# Mutating a minibinder against a Tol-pal system-associated acyl-CoA thioesterase

The binder covers an exposed β-strand, a neighbouring helix and nearby loops of the Tol-pal system-associated acyl-CoA thioesterase from a Gammaproteobacteria bacterium. This surface offers backbone hydrogen-bonding groups, nonpolar side chains and several charges. All structures and binding effects described here come from computation, and none has been measured.

Target sequence: MKEPRSAAPAFWFPVRVYWEDTDAGNVVYYAGYLRFMERARSEWLRARGIDQAGLLRNERVQFVVAEAQIRYHRPAHYDDQLQVSVRVREQRRASLVMEQEIRRSTVDGERLISATIRVACIDADNQKPRPLPPVMAQGAAT

Starting 90-residue minibinder: GRRWVLLVAVLELAPGAPLRDASFVERIMEEVLRALHRYISSSDPDIEIRFAFDADGRFLLSLYIRIDGEDEPRVREALREVVERLRRRR

Computed backbone of the complex, before any changes:
Amino acid sequence: MKEPRSAAPAFWFPVRVYWEDTDAGNVVYYAGYLRFMERARSEWLRARGIDQAGLLRNERVQFVVAEAQIRYHRPAHYDDQLQVSVRVREQRRASLVMEQEIRRSTVDGERLISATIRVACIDADNQKPRPLPPVMAQGAAT
Amino acid sequence: GRRWVLLVAVLELAPGAPLRDASFVERIMEEVLRALHRYISSSDPDIEIRFAFDADGRFLLSLYIRIDGEDEPRVREALREVVERLRRRR
């Protein structure tokens, strides 16, 4: 049985593929998609009013990818316009489990990448897990 | 012909580095995939990648990729060599 698409709406962030993102065959490097997904997660946080630089500077909190499963279905090419999604699947005390997709052109376009990402909240100085900041713990809708 | 293979690597890394630097995972992935690049189709890259950090801070990587079966020994050797280089860099 196929699971319903979403319990919460996804955040979408547009990314243009530039030459620096691609190899000699004009396709995005596999690790480049990690950068696109990280940008989308960063912009998702910004849209929620969360200042990551301030958290690091003032509270010594940072977010890191602790686990990922990434499926590469089709490549993105130079000059593609991409839509990168962020949706929280599960919120734990010190981490978020997120689902991300990358689609060509529009949010309903060809799916290129799908991923499940667990992002851990850590102390920047000793790398130990810390509880999510209160603004994150208020729920992860959008 | 071409077939799916599972590749697994474990990297013991410097304390703190993997969880502190988001670009660290990107660098590891670039190094590994660059080492395997000539064995993977750039136009049809149907690849599944998983990674995680264990309780001791080791980086666990598995790649499920499609390669020419004749290349499998070379692909495994290339992975071993890049993992060894990454370990030496601390």

The binder's second strand pairs with the target strand from A66 to Y72, while the binder's first helix lies against target Y30, L34 and R35. Each candidate is made from, and compared with, the best design so far, called the parent sequence. Target residues are labelled as such, and all others belong to the binder.

## 1. M29->W and P45->T

The predicted binding call for M29->W with P45->T is a loss. In the first helix, M29 rests on target L34, whereas tryptophan meets target A31. In the loop before the pairing strand, threonine trades proline's contacts with target Y30 and P75 for target H73 and R74. Either relocation could be costly, and the parent sequence stays.

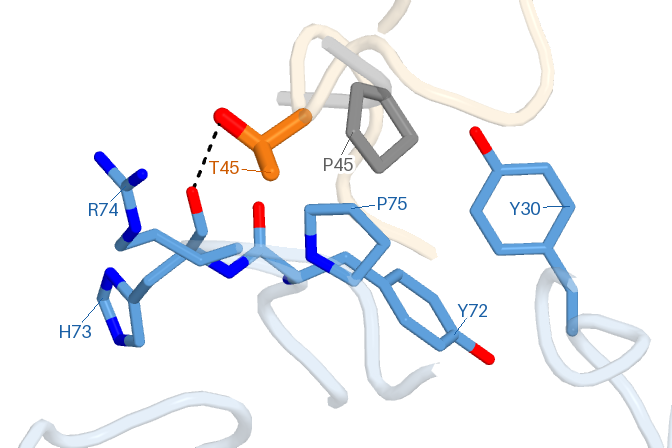
P45->T near target Y30 and Y72 to P75, with the old side chain gray, the new one orange and target residues blue. Only one of the repeated predictions is pictured each time, with dashes for its possible hydrogen bonds; a bond that most other predictions lack is treated as absent in the text.

## 2. F51->V

If we introduce F51->V, we see looser predicted binding. Valine keeps this strand position's backbone hydrogen bond to target A68 but loses the ring's packing against target V65 and A68. Other contacts rearrange, yet the simplest inference is that valine is too short to cover this nonpolar patch. The mutation is dropped.

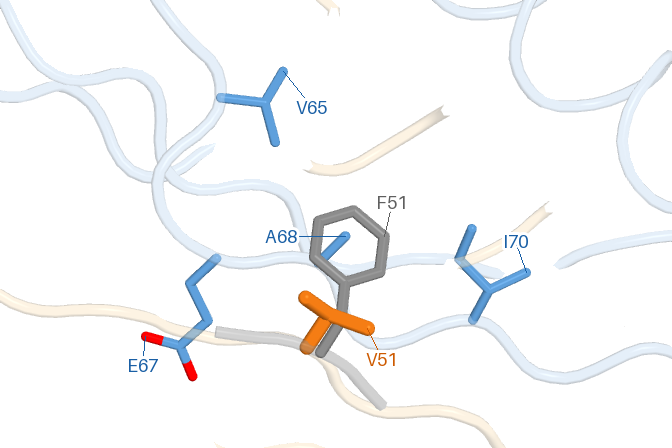
F51->V beside target V65, E67, A68 and I70.

## 3. E26->F and A52->K

Introduced together, E26->F and A52->K have essentially no effect on predicted binding. On the helix, phenylalanine retains glutamate's contact with target R35 but leaves target L34. On the strand, lysine touches target E67 as alanine does, forming no salt bridge despite the opposite charges. Neither is retained.

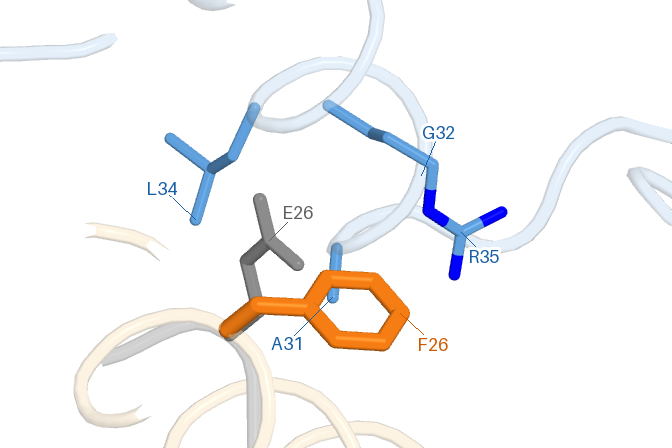
E26->F beside target A31, G32, L34 and R35.

## 4. I40->V, I49->M and F51->Y

The I40->V, I49->M, F51->Y candidate is compared with the parent sequence, and its predicted binding is judged better. The shorter V40 largely withdraws from target Y30. On the strand, M49 keeps its backbone bond to target I70 and shifts its packing from target Y72 to I70, while Y51 preserves the ring's contacts with target V65 and A68. Flexible methionine may fit the strand better, but this comparison cannot apportion credit. All three mutations are carried forward.

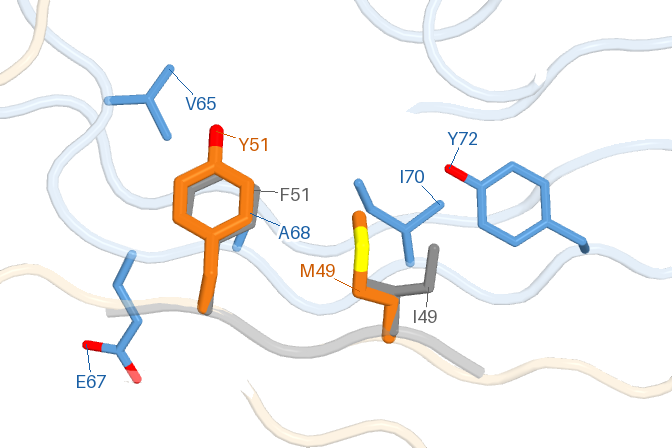
F51->Y and I49->M against target V65, E67, A68, I70 and Y72.

## 5. L19->Y

For L19->Y, the computed call is a gain in binding. In the loop before the helix, leucine only grazes target Q127. Tyrosine lies across target V64, A66, I122 and Q127, with a backbone-mediated hydrogen bond to the last. Its broad ring plausibly buries nonpolar surface that leucine leaves uncovered. Y19 joins the parent sequence.

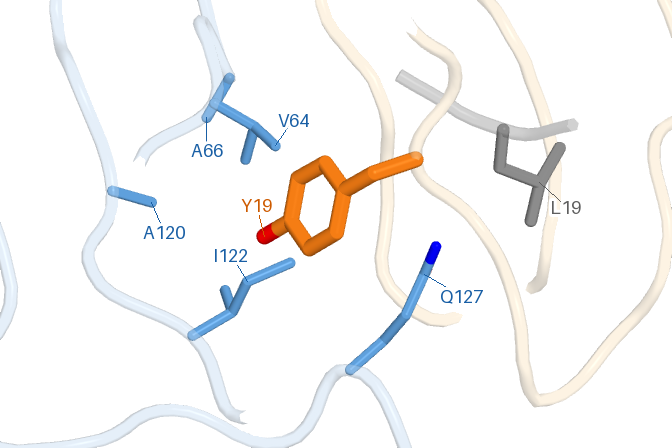
L19->Y among target V64, A66, A120, I122 and Q127.

## 6. A17->I and E26->K

With A17->I and E26->K, we can expect looser binding. Lysine exchanges glutamate's salt bridge to target R35 for one to target E38, and loses contact with target A31. In the loop, I17 finds no stable partner, P18 leaves target Q127, and Y19 releases target A66 and I122. The disturbed loop may matter as much as the charge reversal. Both mutations are discarded.

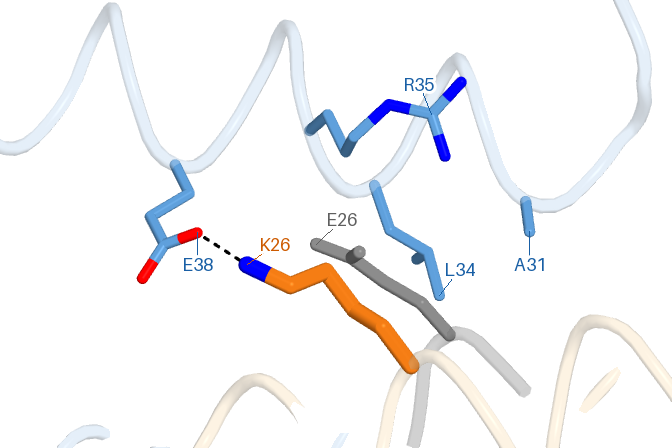
E26->K beside target A31, L34, R35 and E38.

## 7. E26->Y

In this binder, E26->Y leaves modelled binding about the same. Tyrosine preserves the packing against target A31, L34 and R35, replacing the salt bridge to R35 with a hydrogen bond to target E38. The salt bridge therefore appears replaceable, although E26 remains in the parent sequence.

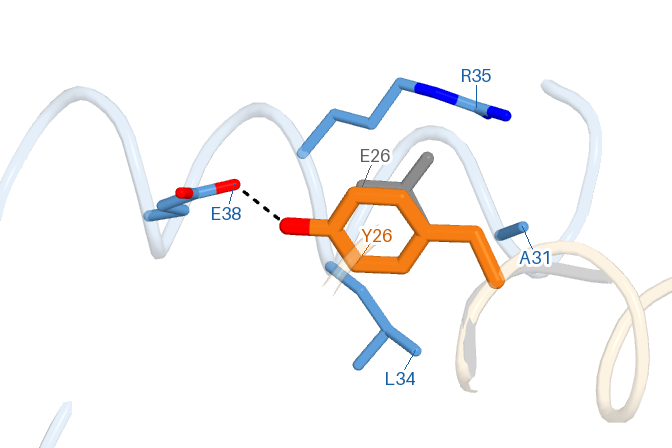
E26->Y beside target A31, L34, R35 and E38.

## 8. P18->Y, Y19->Q and E48->Y

Set against the parent sequence, the candidate combining P18->Y, Y19->Q and E48->Y is predicted to bind far worse. Q19 touches only target Q127, and the new ring at position 18 reaches target V64 without recovering target A66 or I122. On the strand, Y48 loses glutamate's hydrogen bond to target Q69. Uncovering the nonpolar patch probably contributes, though the mutations are not separated. None is kept.

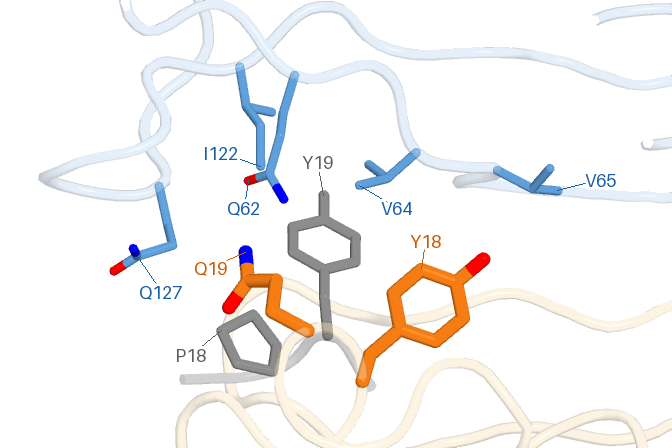
Y19->Q and P18->Y, with the old binder laid onto the new pose, near target Q62, V64, V65, I122 and Q127.

## 9. P18->D, E30->M and Y51->F

The predicted call for P18->D, E30->M and Y51->F together is a large loss of binding. E30, on the helix, accepts hydrogen bonds from the backbone of target Y30 and A31, and methionine cannot replace them. D18 still touches target Q127, but Y19 comes away from target V64, A66 and I122. Because F51 retains its contacts and adds others, the helix and loop changes are the likelier causes. The parent sequence stands.

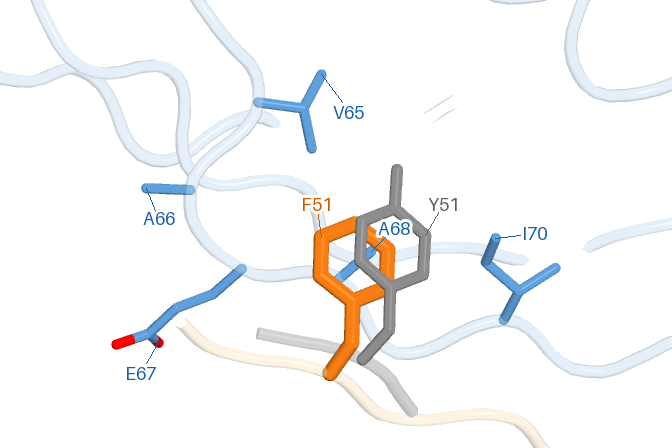
Y51->F against target V65 to A68 and I70.

## 10. P45->L

If we introduce P45->L, the model shows looser binding. Proline now only skims target Y72, H73 and R74, whereas leucine settles against target H73, R74 and P75. At the far end of the interface, however, P18 loses its contact and Y19 its hydrogen bond with target Q127. The local contacts do not explain the loss, and the candidate is set aside.

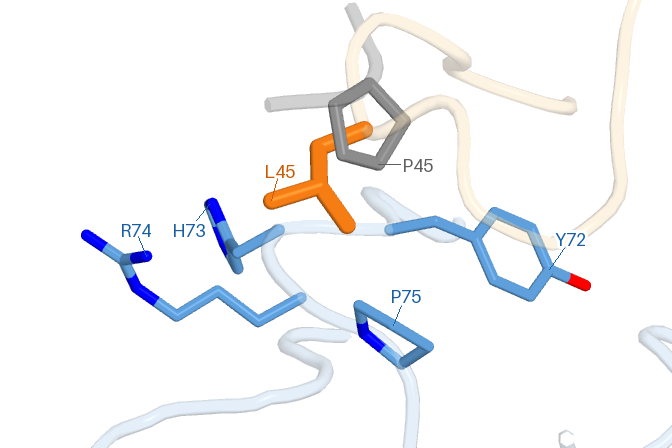
P45->L beside target Y72, H73, R74 and P75.

## 11. M49->F and F53->L

Together, M49->F and F53->L impair predicted binding. Both strand positions keep their backbone bonds, to target I70 and A66 respectively. The ring at 49 adds no packing, L53 no longer rests on target A66, and Y19 loses hold of target Q127. Strand pairing alone seems insufficient to preserve the fit, and neither mutation is adopted.

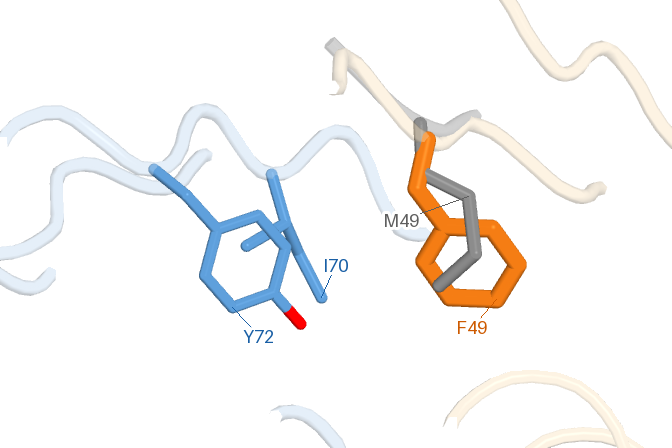
M49->F beside target I70 and Y72.

## 12. Y19->N, E30->Y and F53->Y

The Y19->N, E30->Y, F53->Y candidate is judged far worse than the parent sequence in predicted binding. The small, polar N19 makes no lasting contact with the target. Tyrosine at 30 touches target Y29 but lacks glutamate's bonds to the target backbone, and Y53 keeps its strand pairing while losing its packing on target A66. The damage may be cumulative, and all three are discarded.

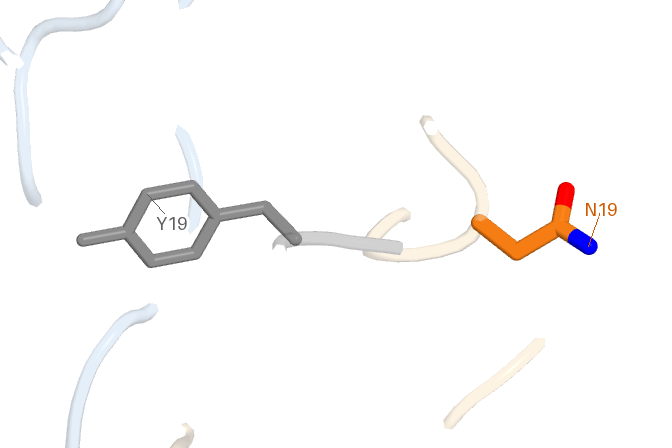
Y19->N, with the old binder laid onto the new pose and no target residue close enough to be drawn.

## 13. A17->D and E30->R

For A17->D with E30->R, the modelled call is a loss of binding. Arginine forms a backbone-mediated hydrogen bond with target Y29, but forfeits the bonds to target Y30 and A31 and brings a positive charge near target R35. D17 has no stable partner and, as in candidate 6, Y19 leaves target A66 and I122. Repulsion and loop displacement are both plausible causes. The parent sequence is unchanged.

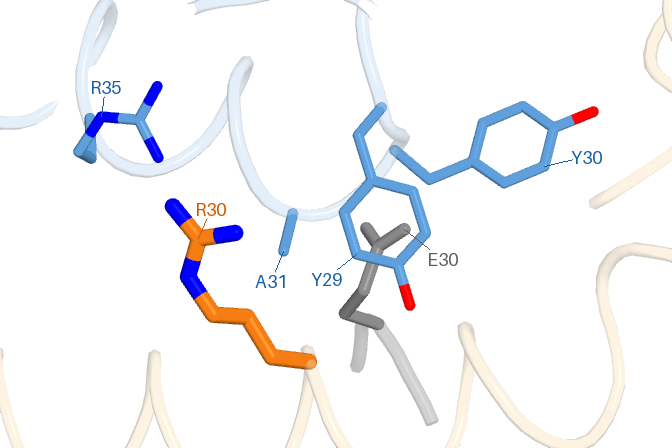
E30->R beside target Y29, Y30, A31 and R35.

## 14. P45->L and D46->N

If we introduce P45->L with D46->N, we see tighter predicted binding. L45 lies along target Y72 to P75 and forms a backbone hydrogen bond with target H73. N46 pairs with the backbone of target Y72, where aspartate has no steady contact, although Y19 loses its hydrogen bond to target Q127.

Since P45->L alone is unfavorable in the same parent sequence, D46->N makes the difference, perhaps by letting the strand pairing extend. Whether it helps without leucine is untested. Both are carried forward.

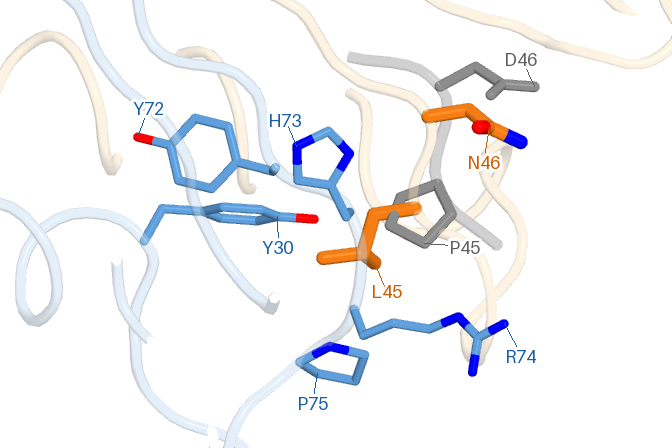
P45->L and D46->N near target Y30 and Y72 to P75.

## 15. M29->V

Introduced alone, M29->V improves predicted binding. Valine keeps methionine's contact with target L34 and adds target Y30, while M49 gains packing against target I70 and Y72. A compact side chain may let helix and strand settle together, which is consistent with the poorer showing of the tryptophan-bearing candidate 1. V29 enters the parent sequence.

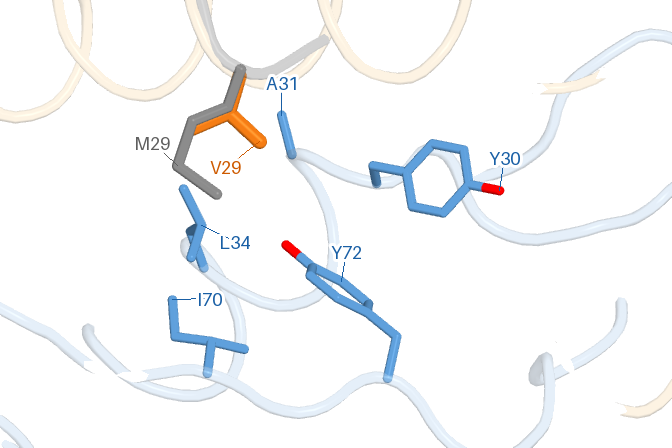
M29->V near target Y30, A31, L34, I70 and Y72.

## 16. M49->I

The M49->I candidate is compared with the parent sequence, and its computed binding is far worse. Isoleucine keeps the backbone bond to target I70 and the packing against target I70 and Y72, so its own contacts do not explain the drop. Elsewhere, V29 leaves target Y30 and F53 stops packing against target A66, suggesting that the branched side chain shifts the wider fit. This reversal supports a role for methionine in candidate 4, and M49 stays.

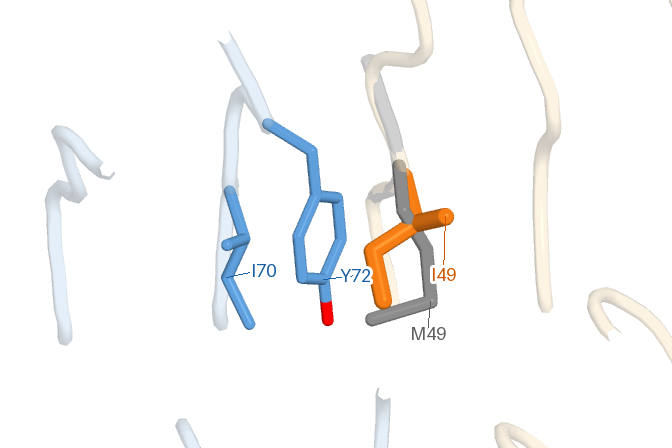
M49->I against target I70 and Y72.

## 17. Y19->H and E30->D

The predicted binding call for Y19->H with E30->D is a large loss. Histidine, though aromatic, holds none of tyrosine's contacts. Aspartate preserves the charge at 30 and the bond to the backbone of target A31, but loses the bond to target Y30, presumably for lack of reach. H37 also detaches from target Y30. The two effects cannot be separated, and both mutations are rejected.

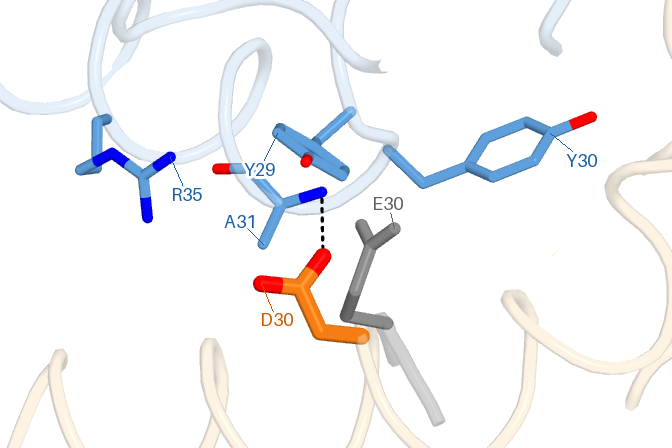
E30->D beside target Y29, Y30, A31 and R35.

## 18. R34->Q

With R34->Q, we can expect roughly steady binding. Arginine, on the helix, forms a salt bridge with target D23, while glutamine only brushes target D23 and Y30. This charge pair apparently contributes little, perhaps because water competes for both partners. The parent sequence keeps R34.

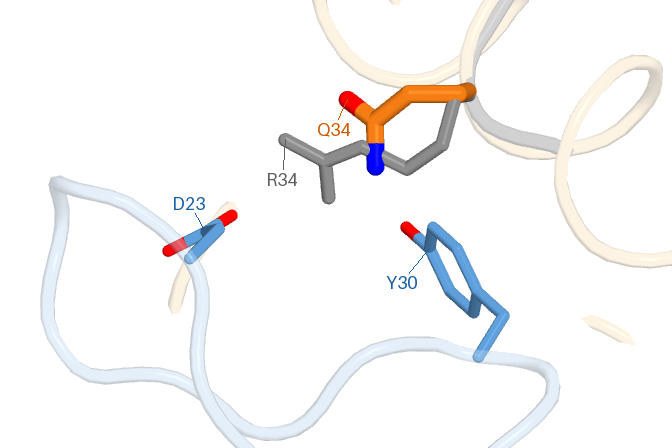
R34->Q near target D23 and Y30.

## What the target wants from a binder

The best design is candidate 15, carrying L19->Y, M29->V, I40->V, P45->L, D46->N, I49->M and F51->Y. It is predicted to bind far better than the starting design, with a confidently modelled interface.

Final sequence: GRRWVLLVAVLELAPGAPYRDASFVERIVEEVLRALHRYVSSSDLNIEMRYAFDADGRFLLSLYIRIDGEDEPRVREALREVVERLRRRR

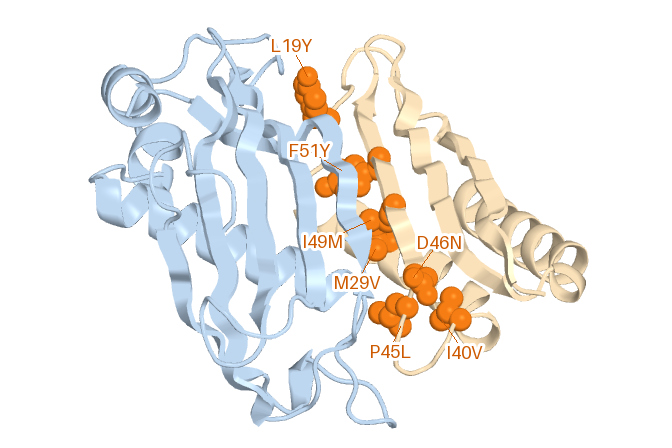
The final complex, with the target pale blue, the binder pale orange and side chains that differ from the start as orange spheres.

The predictions favor a binder strand paired with the target from A66 to H73, with well-fitted side chains along it. These are flexible methionine at 49 against target I70 and Y72, an aromatic ring at 51 over target V65 and A68, and leucine at 45 accompanied by asparagine at 46. They also favor tyrosine at 19 over target V64, A66 and I122, and compact valine at 29 against target Y30 and L34. Glutamate at 30, bonded to the target backbone, and phenylalanine at 53, over target A66, appear worth keeping, although neither is tested alone.

The salt bridges from binder positions 26 and 34 seem individually replaceable. The predictions argue against isoleucine at 49, valine at 51 and leucine at 45 without its partner mutation. On the evidence of combined mutations, they also discourage smaller polar residues at 19 and changes at 17 or 18, which repeatedly accompany the loss of contacts between binder position 19 and the target.